# Minibinder recognition of bacterial holo-[acyl-carrier-protein] synthase

This site on bacterial holo-[acyl-carrier-protein] synthase poses a mixed chemical problem: a binder must cover nonpolar side chains on β-strands while satisfying the backbone groups and polar residues beside them. All structures and binding effects described here are computed, and none is measured.

Target sequence: MIAGIGTDIVEIHRIRDVKHLDRFKKRILTSAEIEKYDAFNSKDRKLHYLAGRFAAKEAFSKAIGTGIGNLNFTDIEILNDEKGKPYINHNFKEFIAHISISHSKQNAIAYVILENI

Starting 68-residue minibinder: MSASFRATDAADIIRFFRDTVEHAIETDDRSQLRSLAVILRVFARDEDPALREFGRRALARVRRRLRR

Predicted structure:
Amino acid sequence: MIAGIGTDIVEIHRIRDVKHLDRFKKRILTSAEIEKYDAFNSKDRKLHYLAGRFAAKEAFSKAIGTGIGNLNFTDIEILNDEKGKPYINHNFKEFIAHISISHSKQNAIAYVILENI
Amino acid sequence: MSASFRATDAADIIRFFRDTVEHAIETDDRSQLRSLAVILRVFARDEDPALREFGRRALARVRRRLRR
């Protein structure tokens, strides 16, 4: 049964124009996500990755509805399995989270669904 | 065209995703259509009959568009 849904859209140019991008990156991404970010060969792919993760973590926070109250971006980790499908590591044992992220030249869009276990 | 949204009620979820699917089809946004298919598959197996039926029908529309 679906317990909650969250969505978010992030404009890529807003990420590009962040004053201290390295500090922003470290505030949003976990260590494992930073390793993936750093492995991309182009700035454009780095920006889309960061924007997608930011949108997805915002969407997750919305789906939870701030019931925890103190959720940091680095408490949410979005990685890819061996088939390239994204999945979310999180601390909410009562939920399975489904995630999907789409990109255009201008935006990253994330969808998060929470299901009760 | 903001997709910033939170809901737990089936009627609100259906309304939002109906509009979102329609827009993605109208603009032929294939990246968004592929992303929505993931979500609609979850709806299509939900225990709520309205959400399940919506998910099944919307997923079929999205998949048909992606085959073009």

Each variant alters the binder and is compared with the current lead, initially the starting design.

## The binder strand and helix 2

The first variant changes Phe5 to Met and Ser31 to Thr. Phe5, in the strand, pairs with the backbone of target Thr7, while Ser31, in helix 2, hydrogen-bonds to that of target His103. The variant ranks worse. It has no reliable binding pose, so the cause is unclear.

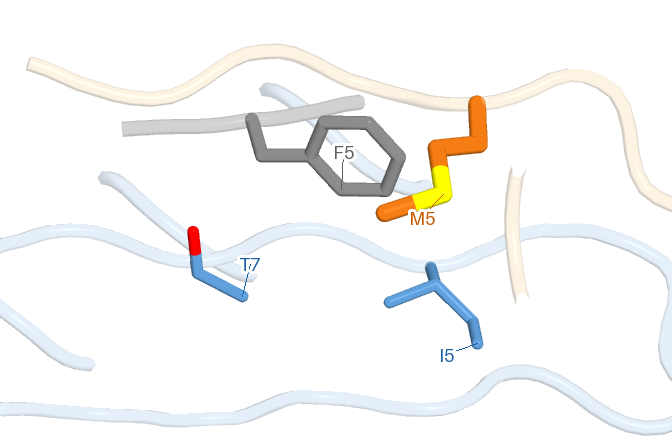
Phe5 to Met is overlaid on the earlier pose, with the old side chain gray, the new one orange, and target Ile5 and Thr7 blue. The close-ups each come from a single predicted structure, whose polar contacts are dashed; a bond that most other predictions lack is treated as absent in the text.

Ser35 to Gln comes with Asp46 to Ser. Ser35, in helix 2, hydrogen-bonds to target Ser100, and loop residue Asp46 to the backbone of target Ile2. The pair is predicted to be damaging. Placement is uncertain, although glutamine may be too long to fit against the sheet.

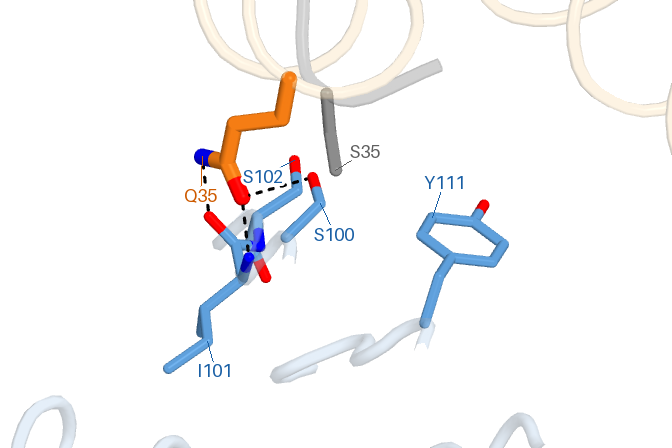
Ser35 to Gln is shown with target Ser100, Ser102 and Tyr111.

Ala3 to Gln, Ser4 to Asp and Phe5 to Ile alter strand residues that touch target Ile9, Lys62 and Thr7, respectively. This combination ranks worse, and no dependable model shows why.

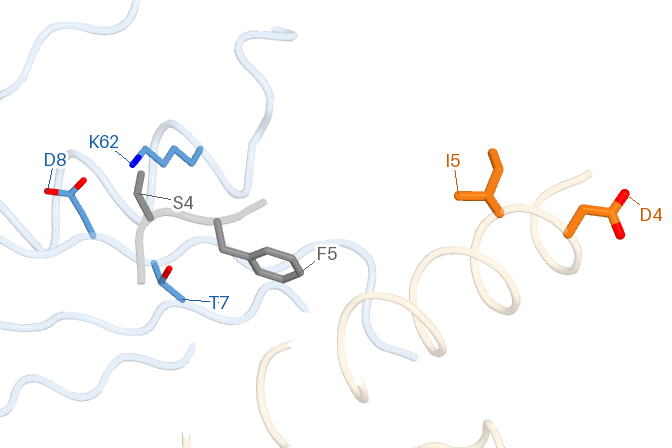
Phe5 to Ile and Ser4 to Asp are overlaid near target Thr7, Asp8 and Lys62.

Another variant combines Ala7 to Arg, Ser35 to Ala and Val42 to Ala. Ala7, just past the strand, pairs with the backbone of target Ile5. In helix 2, Ser35 meets target Ser100, Ser102 and Tyr111, and Val42 meets target His98, Ile113 and Glu115. The variant ranks far better and becomes the current lead.

Arg7 now touches target Met1, Ala35 keeps a backbone hydrogen bond to target Ser100, and Ala42 rests on target Ile113. The strand also shifts register, pairing binder Ala3 with target Thr7 and binder Phe5 with target Ile5. Smaller side chains may seat the helix more snugly, and the new pairing may help, but no single mutation can be credited.

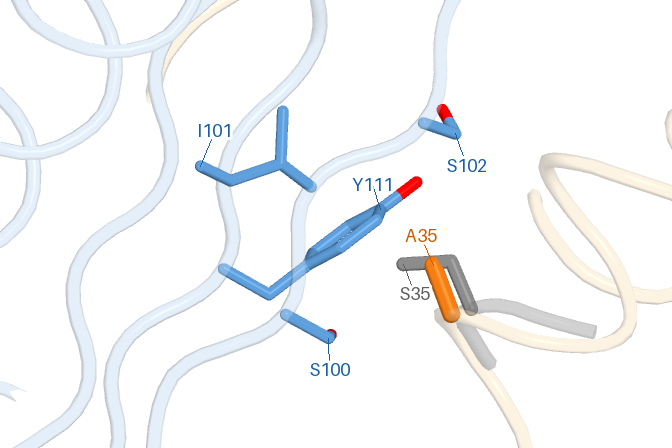
Ser35 to Ala is shown with target Ser100, Ser102 and Tyr111.

## The amino terminus, strand and loops

Met1 to Ser is paired with Thr27 to Met. Binder Met1 only grazes target Thr7, Asp8, Ile9 and Ile109, and Thr27, in helix 1, has no persistent partner on the target. The pair is predicted to be advantageous and is carried forward. Ser1 makes a backbone hydrogen bond to target Thr7, while Met27 stays off the interface. A small polar terminus may suit this spot, though Met27 could also stabilize its helix.

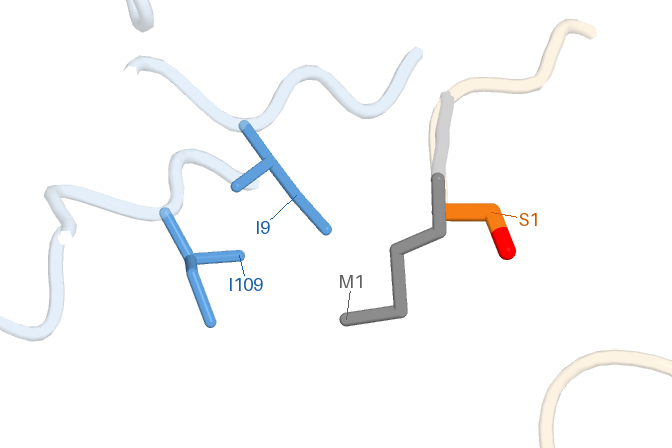
Met1 to Ser is shown with target Ile9 and Ile109.

Phe5 to Leu and Glu47 to Ile replace the strand residue lying on target Ile5 and a loop residue touching target Met1. The result ranks far worse, without a credible pose. Leucine may substitute poorly for the ring, or the loop may need a polar residue.

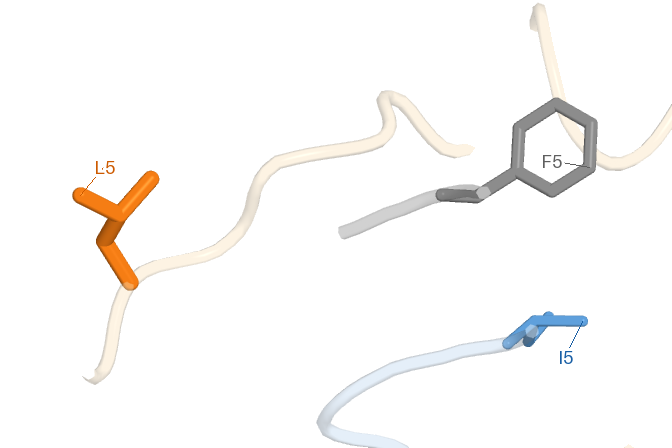
Phe5 to Leu is overlaid near target Ile5.

Arg6 to Trp accompanies Ile39 to Met. From the strand, Arg6 hydrogen-bonds to the backbone of target Lys62, Ala63 and Ile64, while Ile39, in helix 2, sits against target Tyr111 and Ile113. The mutations are predicted to be severely damaging. Trp6 lies against target Ala3 and Gly4 instead, and Met39 adds a contact with target Ile99. Arginine suits the exposed carbonyls at a helix end, so losing those bonds is a plausible cause.

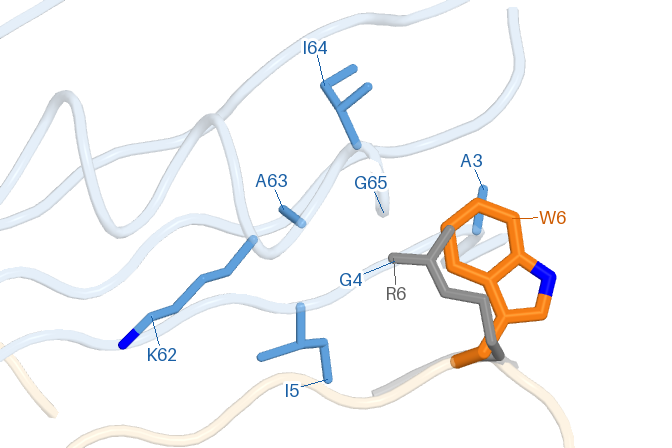
Arg6 to Trp is shown with target Ala3, Gly4 and Lys62 through Gly65.

Phe5 to Tyr and Glu47 to Pro revisit the contacts with target Ile5 and Met1. This variant ranks much worse. Both contacts and the backbone pairing persist, so they do not explain the result.

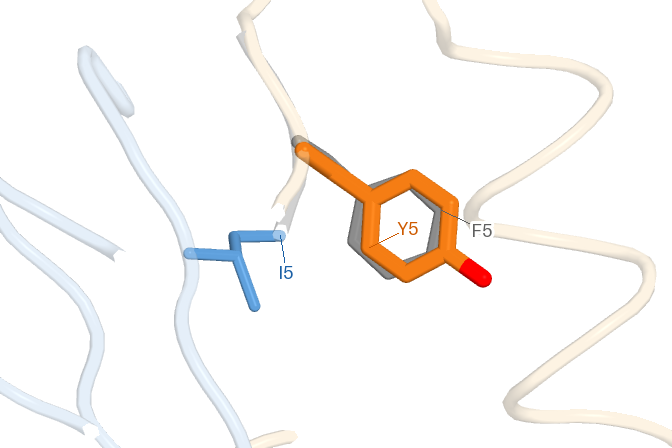
Phe5 to Tyr is shown with target Ile5.

Ser1 to Met, Phe5 to Tyr and Arg7 to Ala change the partners of target Thr7, Ile5 and Met1, respectively. Together they are predicted to be highly damaging, and the binder cannot be placed reliably. The reversions at positions 1 and 7 may unsettle the strand, but tyrosine could equally be responsible.

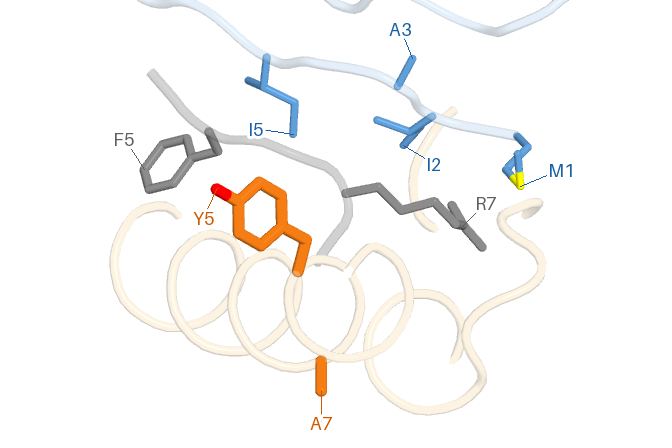
Phe5 to Tyr and Arg7 to Ala are overlaid near target Met1, Ile2, Ala3 and Ile5.

## The helical face and its neighbours

Phe17 to Tyr is combined with Asp46 to Arg. Phe17, in helix 1, covers target Ile5 and Tyr111, and Asp46 hydrogen-bonds to the backbone of target Ile2. The variant ranks far worse and lacks a trustworthy pose. Burying a hydroxyl or losing the aspartate's hydrogen-bond acceptor could be costly.

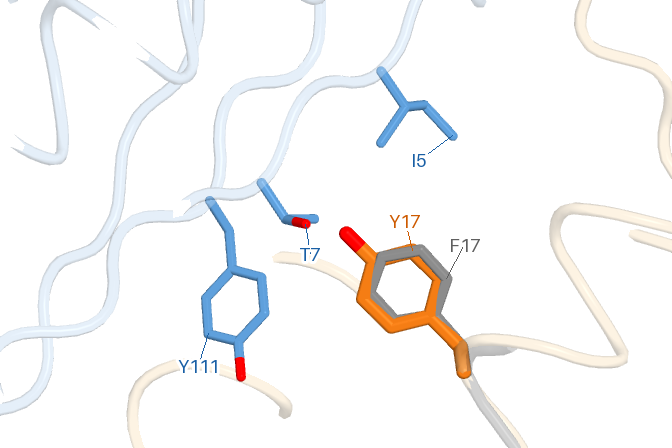
Phe17 to Tyr is overlaid near target Ile5, Thr7 and Tyr111.

Arg7 to His, Phe16 to Leu and Glu47 to Lys come together. Arg7 and Glu47 touch target Met1, while Phe16, in helix 1, rests on target Thr7. The set is predicted to be strongly damaging. With the arrangement unresolved, reduced coverage by the smaller residues at positions 7 and 16 is only a possibility.

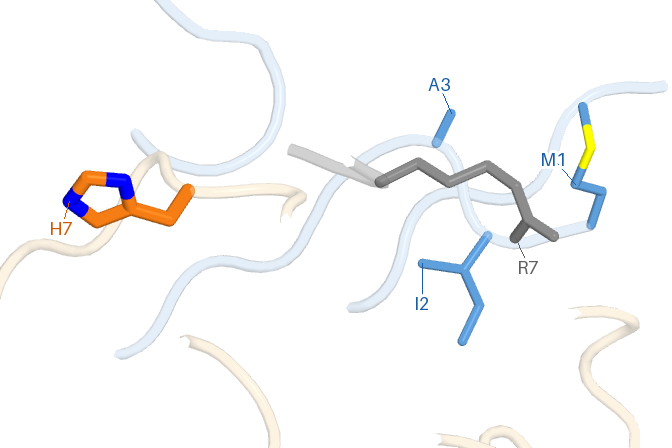
Arg7 to His is overlaid near target Met1, Ile2 and Ala3.

Arg7 to Phe and Ser31 to Pro affect the contact with target Met1 and the hydrogen bond to target His103. This pair ranks much worse, and no clear binding mode emerges. Proline cannot donate a hydrogen bond, which may contribute alongside the loss of arginine.

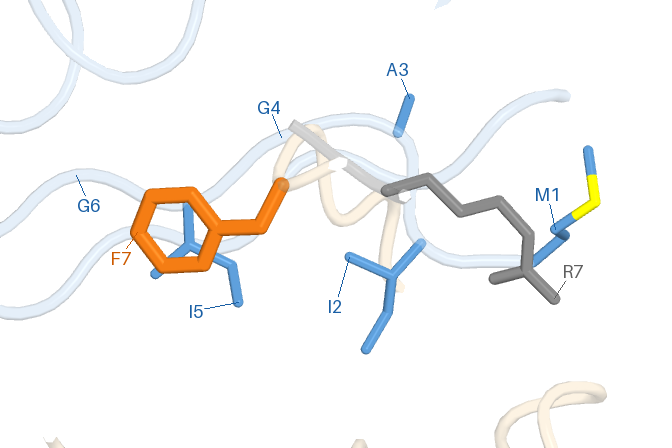
Arg7 to Phe is overlaid near target Met1 through Gly6.

Phe5 to His and Val38 to Gln alter the strand contact with target Ile5 and a helix 2 contact with target Ser100. They are predicted to be very damaging. The geometry is uncertain, but both put polar groups at packing positions, where shedding water may be unfavorable.

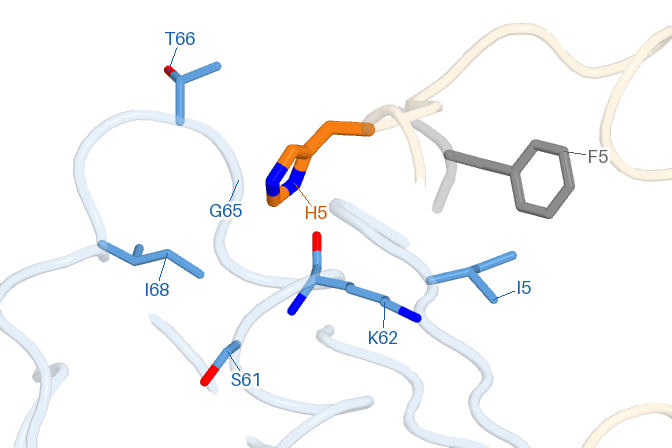
Phe5 to His is overlaid near target Ile5, Lys62 and Gly65.

Ser4 to Gly, Arg6 to Phe and Ile39 to Phe form another variant. Ser4 touches target Lys62, Arg6 bonds to the target's helix end, and Ile39 meets target Tyr111 and Ile113. It ranks far worse, with no convincing complex. Phe6 cannot reproduce arginine's hydrogen bonds, and Phe39 may crowd the sheet.

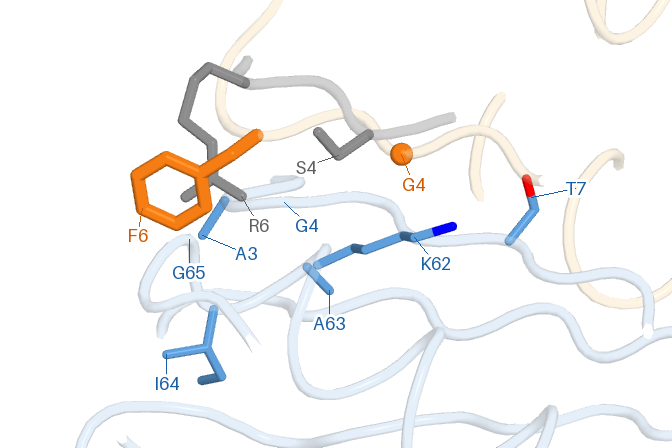
Arg6 to Phe and Ser4 to Gly are shown with target Thr7 and Lys62 through Gly65.

Ser2 to His joins Ile13 to Leu and Val38 to Tyr. Near the terminus, Ser2 hydrogen-bonds to target Thr7, Asp8 and Lys62. Ile13, in helix 1, touches target Ile5, and Val38 touches target Ser100. The combination is predicted to be severely damaging.

His2 keeps only the hydrogen bond to target Lys62, Leu13 still meets target Ile5, and Tyr38 extends to target Lys85, His98 and Ile99. Binder Arg7 and Gln32 gain contacts, but Phe5 loses its packing against target Ile5. The losses around the strand may outweigh the added contacts.

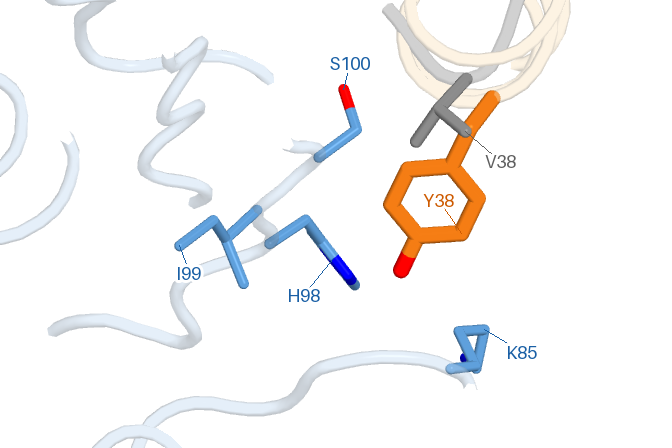
Val38 to Tyr is shown with target Lys85, His98, Ile99 and Ser100.

Ser4 to Gly and Ile39 to Val shorten the residue beside target Lys62 and the one against target Tyr111 and Ile113. The variant ranks better and becomes the current lead. Gly4 only brushes the target, Val39 keeps both partners, and binder Phe43 loses contact with target Ile113. Valine may let the helix fit more comfortably, though its effect cannot be separated from glycine's.

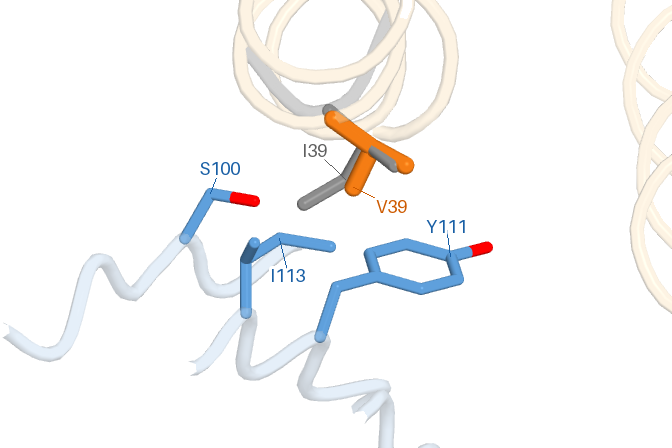
Ile39 to Val is shown with target Ser100, Tyr111 and Ile113.

## The interface as a whole

This last lead is the best design overall and ranks far better than the start, with a confidently predicted interface. It carries Met1 to Ser, Ser4 to Gly, Ala7 to Arg, Thr27 to Met, Ser35 to Ala, Ile39 to Val and Val42 to Ala.

Final sequence: SSAGFRRTDAADIIRFFRDTVEHAIEMDDRSQLRALAVVLRAFARDEDPALREFGRRALARVRRRLRR

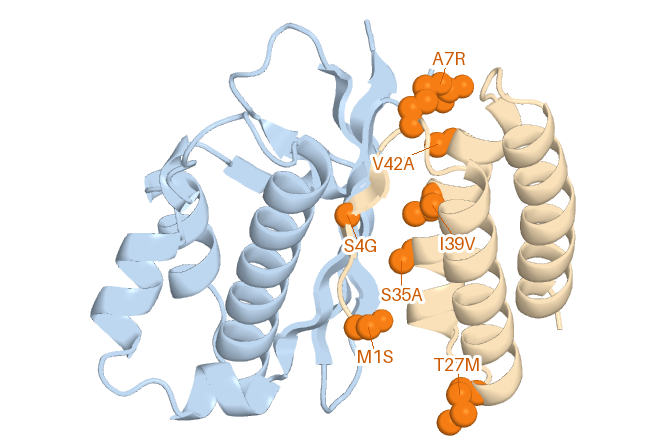
The final complex shows the target in pale blue, the binder in pale orange and the mutated side chains as orange spheres.

The predictions favor a binder strand whose Ala3 and Phe5 pair with target Thr7 and Ile5. Around it, Ser2 hydrogen-bonds to target Lys62, Arg6 to the backbone of target Ala63 and Ile64, and Arg7 to that of target Ile2. Nonpolar Ile13, Phe16 and Phe17 of the binder cover target Ile5, Thr7 and Tyr111. On helix 2, small nonpolar residues are favored at positions 35, 38, 39 and 42. The binder's rim retains hydrogen bonds from Ser31, Gln32 and Asp46, plus a salt bridge from Arg45 to target Glu115.

The predictions disfavor variants that replace binder Phe5, Arg6 or Arg7, or that enlarge positions 35, 38 or 39. Because every variant combines mutations, these preferences for individual positions remain inferences.